Student: What surface does this minibinder cover on its target, an ABM domain-containing protein from Gammaproteobacteria?

Target: MNPQIVIALYKPHEGKDADLRALIDQHIPTLRKLELITDRPALLARSRNGTYVEIFEWRESGRAHEHPEVARIWEAMEQVADLPSLDSLEEASRAFPHFQPVR

Starting binder: SSDYRASEADQERIRALLAEIRALKRAGLEDPAIRRRIDEIAAEIEQIVEGDEDAAELIRAFLRGAERIKSSQRYARLVDDFFAFMESWLESQ

Folding the sequences together gives this model.
């Protein structure tokens, strides 16, 4: 297998932080139940502009999108958040970026 | 088969195709013509690697996902998954 670490960003729409957090809380447990990620603990952090940064490790990239449970979570996330690229964060331009831990 | 190894010419062609996908991503994934071109490139790569059944199946999974996913943000994530797989696969050759 070719495990790879991924950085997923979720920027909540105005007023939707709690709704997004509930979906984030489901996300890693669902991926782990489906055996899509390794045993490496996921990390959840938050940028200064309120974007969540979730870091986790695929067992093999490209498998998750075919699972209806995963698609449902990702589609629900889009109703309450944007899924921006890393370079949308001011932290991405820093030599030594810092994030707030979430859990 | 488990013994498949891509020729150097095939590896070079795949690198060129991935570079084209990289350029297309910069042009904007909301454009259906861009998405169609990326899907066409992935199908070409599938044909090149068809001797590696595991790789070919992953590319077919990408193409099925590309057909179903409407959102440009989710398509971008699908394309990045594909890219990550193909780069790792090339390194293993």
């Amino acid at each position: 297998m070719n495990p790879q670490i991924v950085i997923a960003l979720y920027k909540p729409h105005e007023g939707k932080d709690a709704d997004l957090r509930a979906l984030i809380d489901q996300h890693i447990p669902t991926l782990r139940k489906l055996e899509l990620i390794t045993d490496r603990p996921a990390l959840l952090a938050r940028s200064r502009n309120g974007t969540y940064v979730e870091i986790f490790e695929w067992r093999e990239s490209g498998r998750a999108h075919e699972h209806p449970e995963v698609a449902r979570i990702w589609e629900a996330m889009e109703q309450v958040a944007d899924l921006p690229s890393l370079d949308s964060l001011e932290e991405a331009s820093r030599a030594f970026p810092h994030f707030q831990p979430v859990r | 088969s488990s013994d498949y190894r891509a020729s150097e010419a095939d590896q070079e062609r795949i690198r060129a195709l991935l570079a084209e996908i990289r350029a297309l991503k910069r042009a904007g994934l909301e454009d259906p013509a861009i998405r169609r071109r990326i899907d066409e490139i992935a199908a070409e790569i599938e044909q090149i690697v068809e001797g590696d059944e595991d790789a070919a199946e992953l590319i077919r999974a990408f193409l099925r996902g590309a057909e179903r996913i409407k959102s440009s943000q989710r398509y971008a994530r699908l394309v990045d998954d594909f890219f990550a797989f193909m780069e790792s696969w090339l390194e293993s050759q």

Tutor: It covers a helical patch with several glutamates, plus neighboring strands, loops and the N-terminus. The structures are predicted, and every binding outcome is computed from them rather than measured. Each mutant is compared with the parent, the best design so far.

Student: Binder Q73 lies against target L83 and hydrogen-bonds to its backbone, while R74 forms a salt bridge with target E75 and touches E78. What would you anticipate from Q73->Y with R74->K?

Tutor: A large predicted decline. The binder can no longer be placed reliably, so there are no contacts to interpret, and neither mutation can be singled out.

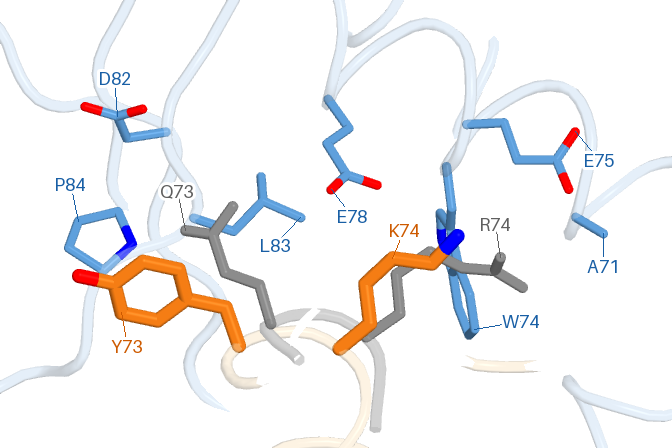
Q73->Y and R74->K near target E75, E78 and L83, with old side chains gray, new ones orange and target residues blue. Dashes in these pictures mark polar contacts in a single prediction; the text goes by what most predictions agree on, which may be fewer bonds.

Student: Binder S71, in a loop, hydrogen-bonds to target E78; binder E30 makes no stable contact. Is the E30->D, S71->G mutant stronger or weaker?

Tutor: Neither; it is predicted about on par with the parent. Glycine only grazes target E78, suggesting that the serine's hydrogen bond is dispensable.

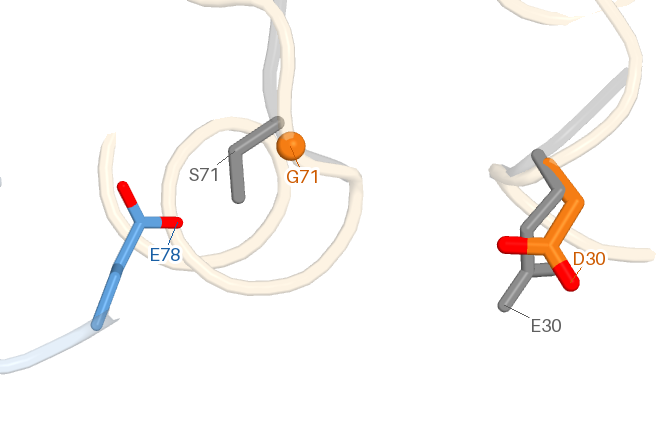
S71->G and E30->D, with target E78.

Student: What happens with Q73->I and A84->S in helix 4? Q73 bonds to target L83, and the backbone of A84 to target Q4.

Tutor: Predicted binding decreases. Isoleucine still meets target L83, but its side chain cannot hydrogen-bond, and serine hardly reaches target Q4. Either lost bond could contribute.

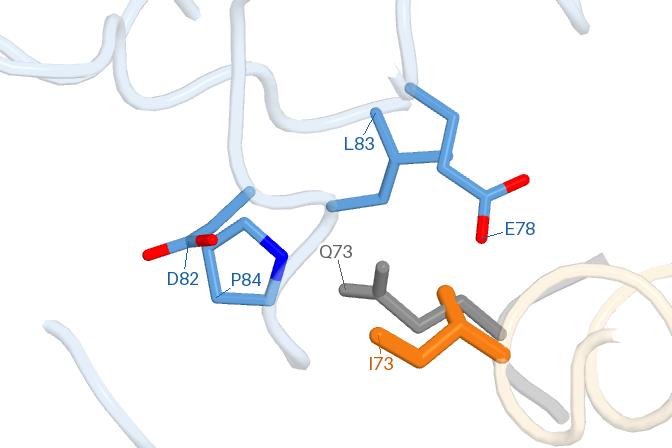
Q73->I near target E78 and L83.

Student: Binder R77 bonds to the backbone of target L9 and touches L83; binder D81 rests on target S61 and G62. Does R77->Y with D81->A improve binding, or is it a liability?

Tutor: Neither; it is modelled as neutral. Tyrosine keeps target L83 and alanine keeps S61. New contacts, from binder R68 to target H65 and binder F85 to target M1, may offset the losses.

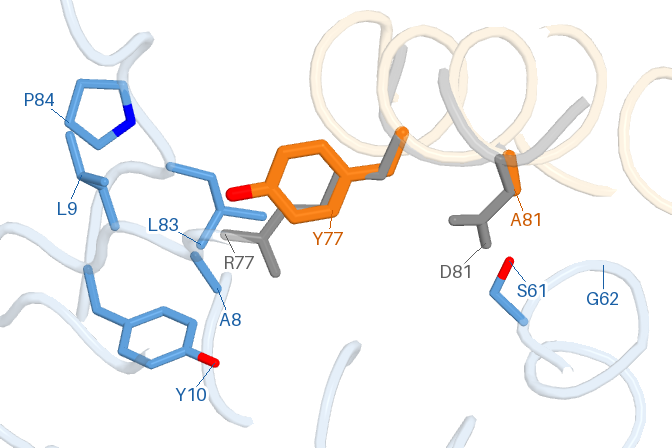
R77->Y and D81->A near target L9, S61, G62 and L83.

Student: In helix 3, L58 touches target E60, G62 and R63, and R64 pairs with target E66. Would you keep or drop L58->V with R64->E?

Tutor: Either way; predicted binding doesn't shift, so the parent stays. Valine retains target G62 and R63, but the salt bridge goes. Binder F85 settles against target E60 and S61, perhaps compensating.

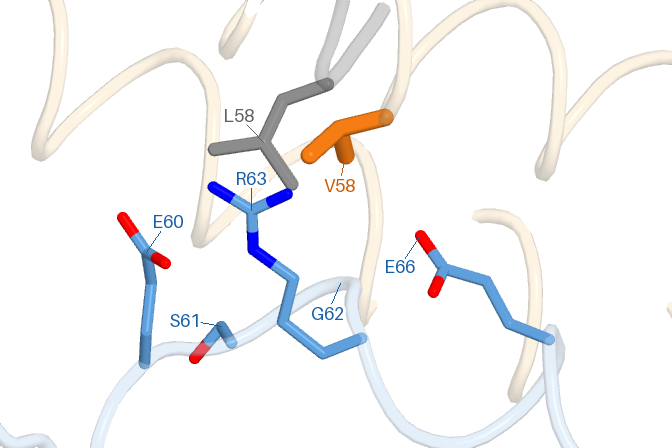
L58->V near target E60, G62 and R63.

Student: In the parent, F85 only brushes target Q4 and E60. What would you anticipate from F85->H?

Tutor: Essentially no predicted change. Histidine rests on target M1, and binder R68 bonds to target H65, while binder L58 leaves target E60. Either ring seems acceptable here.

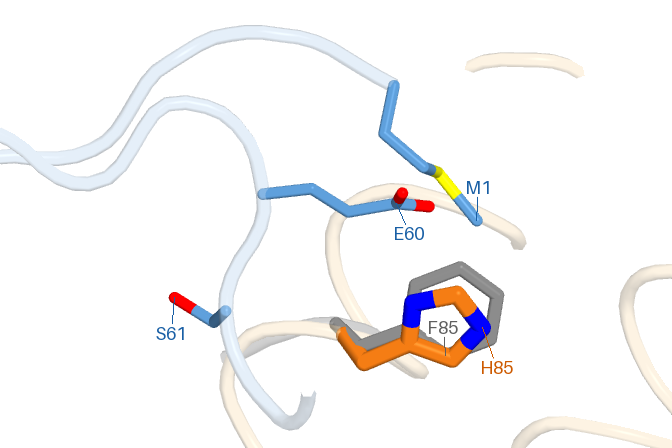
F85->H near target M1, E60 and S61.

Student: S71->A with R74->N replaces the binder's partners for target E78 and E75. Stronger or weaker?

Tutor: Weaker, by prediction. Asparagine hydrogen-bonds to target E78 and the W74 backbone, but alanine makes no lasting contact, and the salt bridges to target E75 and E66 vanish. The new bonds may not repay those losses.

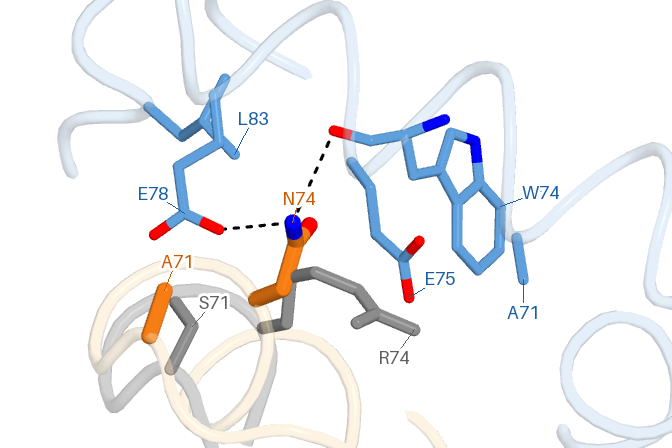
R74->N and S71->A near target W74, E75 and E78.

Student: What happens with R74->L alone, replacing the arginine that pairs with target E75 and touches E78?

Tutor: Predicted binding increases, and this becomes the parent. Leucine sits against target W74 and E78. Nonpolar contact with the tryptophan ring probably outweighs the salt bridge, even though binder R77 also lets go of target L9 and L83.

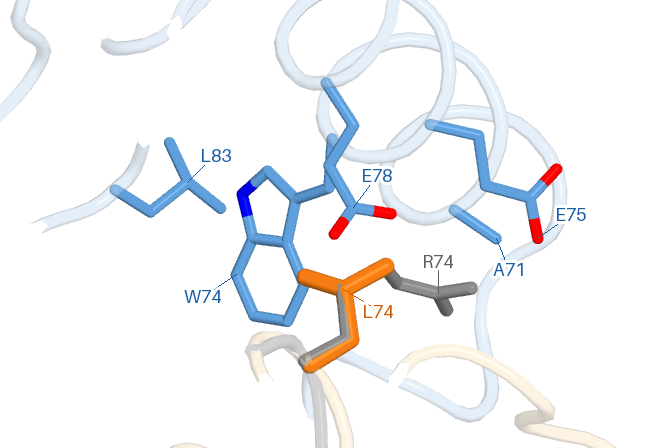
R74->L near target W74, E75 and E78.

Student: Binder L58 now touches target G62 and R63, while binder F83 has no stable contact. Is L58->E with F83->L an improvement or a liability?

Tutor: It improves predicted binding, and both carry forward. E58 forms a salt bridge with target R63, and binder A61, L74 and F85 gain contacts with target R63, L83 and M1, respectively. Charge pairing is a plausible reason, but the new leucine, though off the interface, could help indirectly.

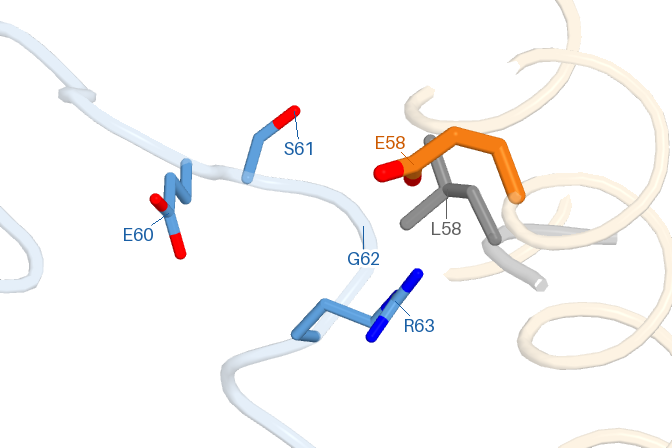
L58->E near target G62 and R63.

Student: A19, in binder helix 1, has no steady partner on the target. Would you keep or drop A19->E?

Tutor: Either way; computed binding doesn't shift, and the parent stays. The glutamate finds no partner either, which probably explains it.

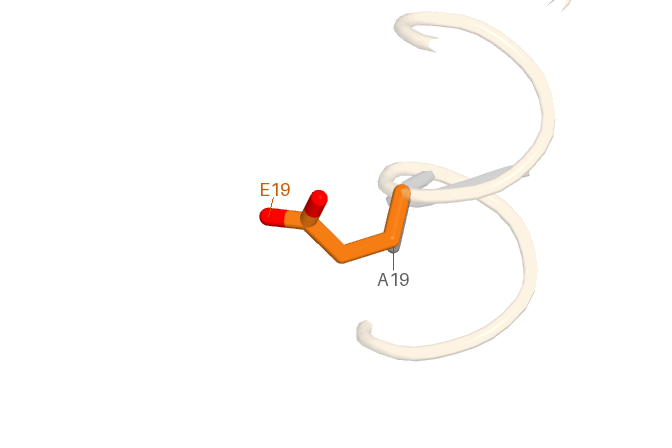
A19->E, with no target residue close enough to draw.

Student: Neither A42 in helix 2 nor S92 near the binder's end holds on to the target. What would you anticipate from A42->M with S92->D?

Tutor: A predicted improvement, giving a new parent. M42 stays off the interface, and D92 only skims target M1 and N2. Binder E58 trades its salt bridge for hydrogen bonds to the backbone of target S61 and G62, close to the like-charged E60. Binder R64 moves away from target R63, possibly easing repulsion. These contacts don't clearly explain the gain.

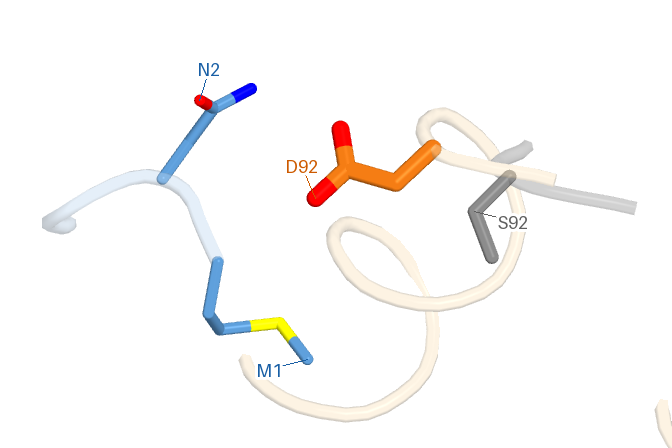
S92->D near target M1 and N2.

Student: Binder F62 lies against target S61, G62 and H65. What happens with F62->Q?

Tutor: Modelled binding decreases. Glutamine keeps only target G62, and neighboring binder residues E58 and A61 lose contacts too. A broad ring probably covers this surface better than a flexible polar chain.

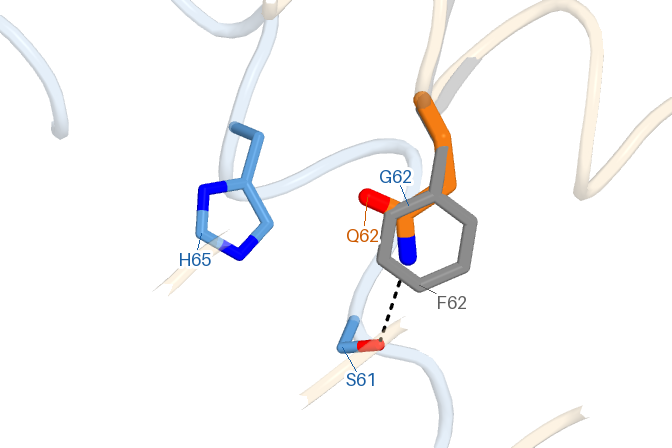
F62->Q near target S61, G62 and H65.

Student: Binder L74 rests on target W74 and E78. Is L74->K stronger or weaker than the parent?

Tutor: Weaker in the prediction, although lysine keeps both contacts and adds a salt bridge to target E75. As with arginine, charge pairing does less than leucine, perhaps because stripping water from a charged group is costly.

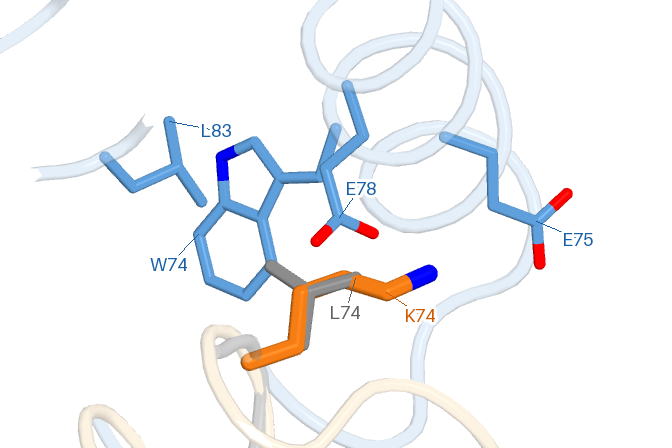
L74->K near target W74, E75 and E78.

Student: Binder E58 bonds to target S61 and G62, and binder W89 touches target M1. Does E58->A with W89->Q help, or is it a liability?

Tutor: It's a predicted liability. Neither replacement holds a contact, and binder R77 shifts from target L9 and L83 to W74. The lost hydrogen bonds, the lost aromatic packing or both may be responsible.

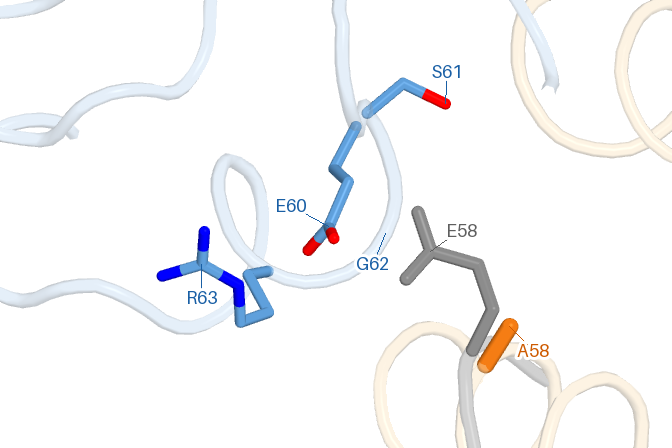
E58->A near target S61, G62 and R63.

Student: Binder L74 meets target W74 and E78, while D92 grazes target M1 and N2. Keep or drop L74->F with D92->E?

Tutor: Drop it; predicted binding suffers. Yet phenylalanine adds contact with target L83, and glutamate touches target M1 and bonds to the N2 backbone. The contacts don't account for the decline, and either mutation could cause it.

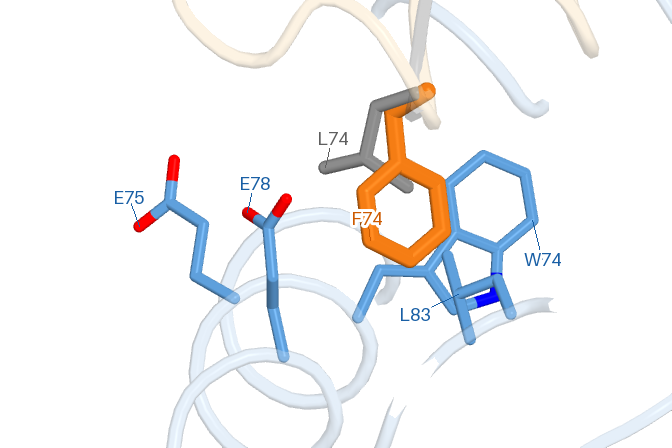
L74->F near target W74, E78 and L83.

Student: Binder Q73 now hydrogen-bonds to target E78 and the L83 backbone. What would you anticipate from Q73->K?

Tutor: Essentially no change in predicted binding, so the parent stays. Lysine only brushes those residues, and binder R77 loses target L9 and L83, suggesting that these bonds matter little in this parent.

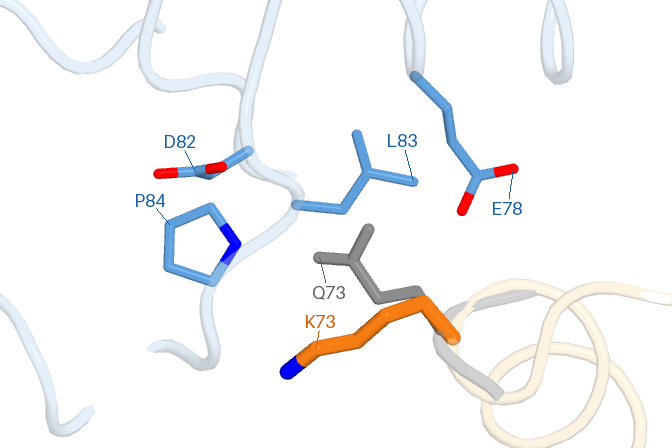
Q73->K near target E78 and L83.

Student: Which design comes out best?

Tutor: The one carrying R74->L, L58->E, F83->L, A42->M and S92->D. It is predicted to bind far better than the start, with a confidently modelled interface.

Its sequence: SSDYRASEADQERIRALLAEIRALKRAGLEDPAIRRRIDEIMAEIEQIVEGDEDAAEEIRAFLRGAERIKSSQLYARLVDDFLAFMESWLEDQ

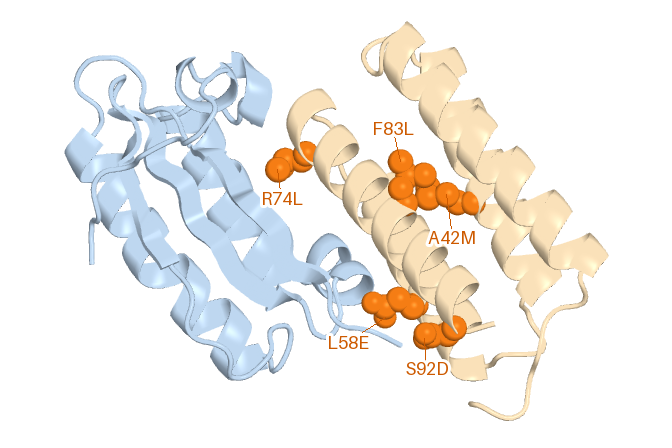
The final complex, with the target pale blue, the binder pale orange and side chains that differ from the start as orange spheres.

Student: So what does this target want from a binder?

Tutor: The predictions favor nonpolar packing from helices 3 and 4, despite the surrounding glutamates. The clearest evidence, from single mutations, supports leucine at binder position 74 against target W74 and E78, and phenylalanine at 62 against target S61, G62 and H65.

They also favor binder E58 bonding to the backbone of target S61 and G62, and binder W89 against target M1, though that evidence comes only from paired mutations, as it does for binder M42, L83 and D92. The hydrogen bonds from binder S71, Q73 and R77 can each be lost without a predicted penalty in some mutants.

Avoid a positive charge at binder position 74, even though target E75 offers a salt bridge, and avoid trading the ring at 62 for glutamine. Be wary of tyrosine or isoleucine at 73 and asparagine or phenylalanine at 74, which appear only in pairs predicted to bind worse.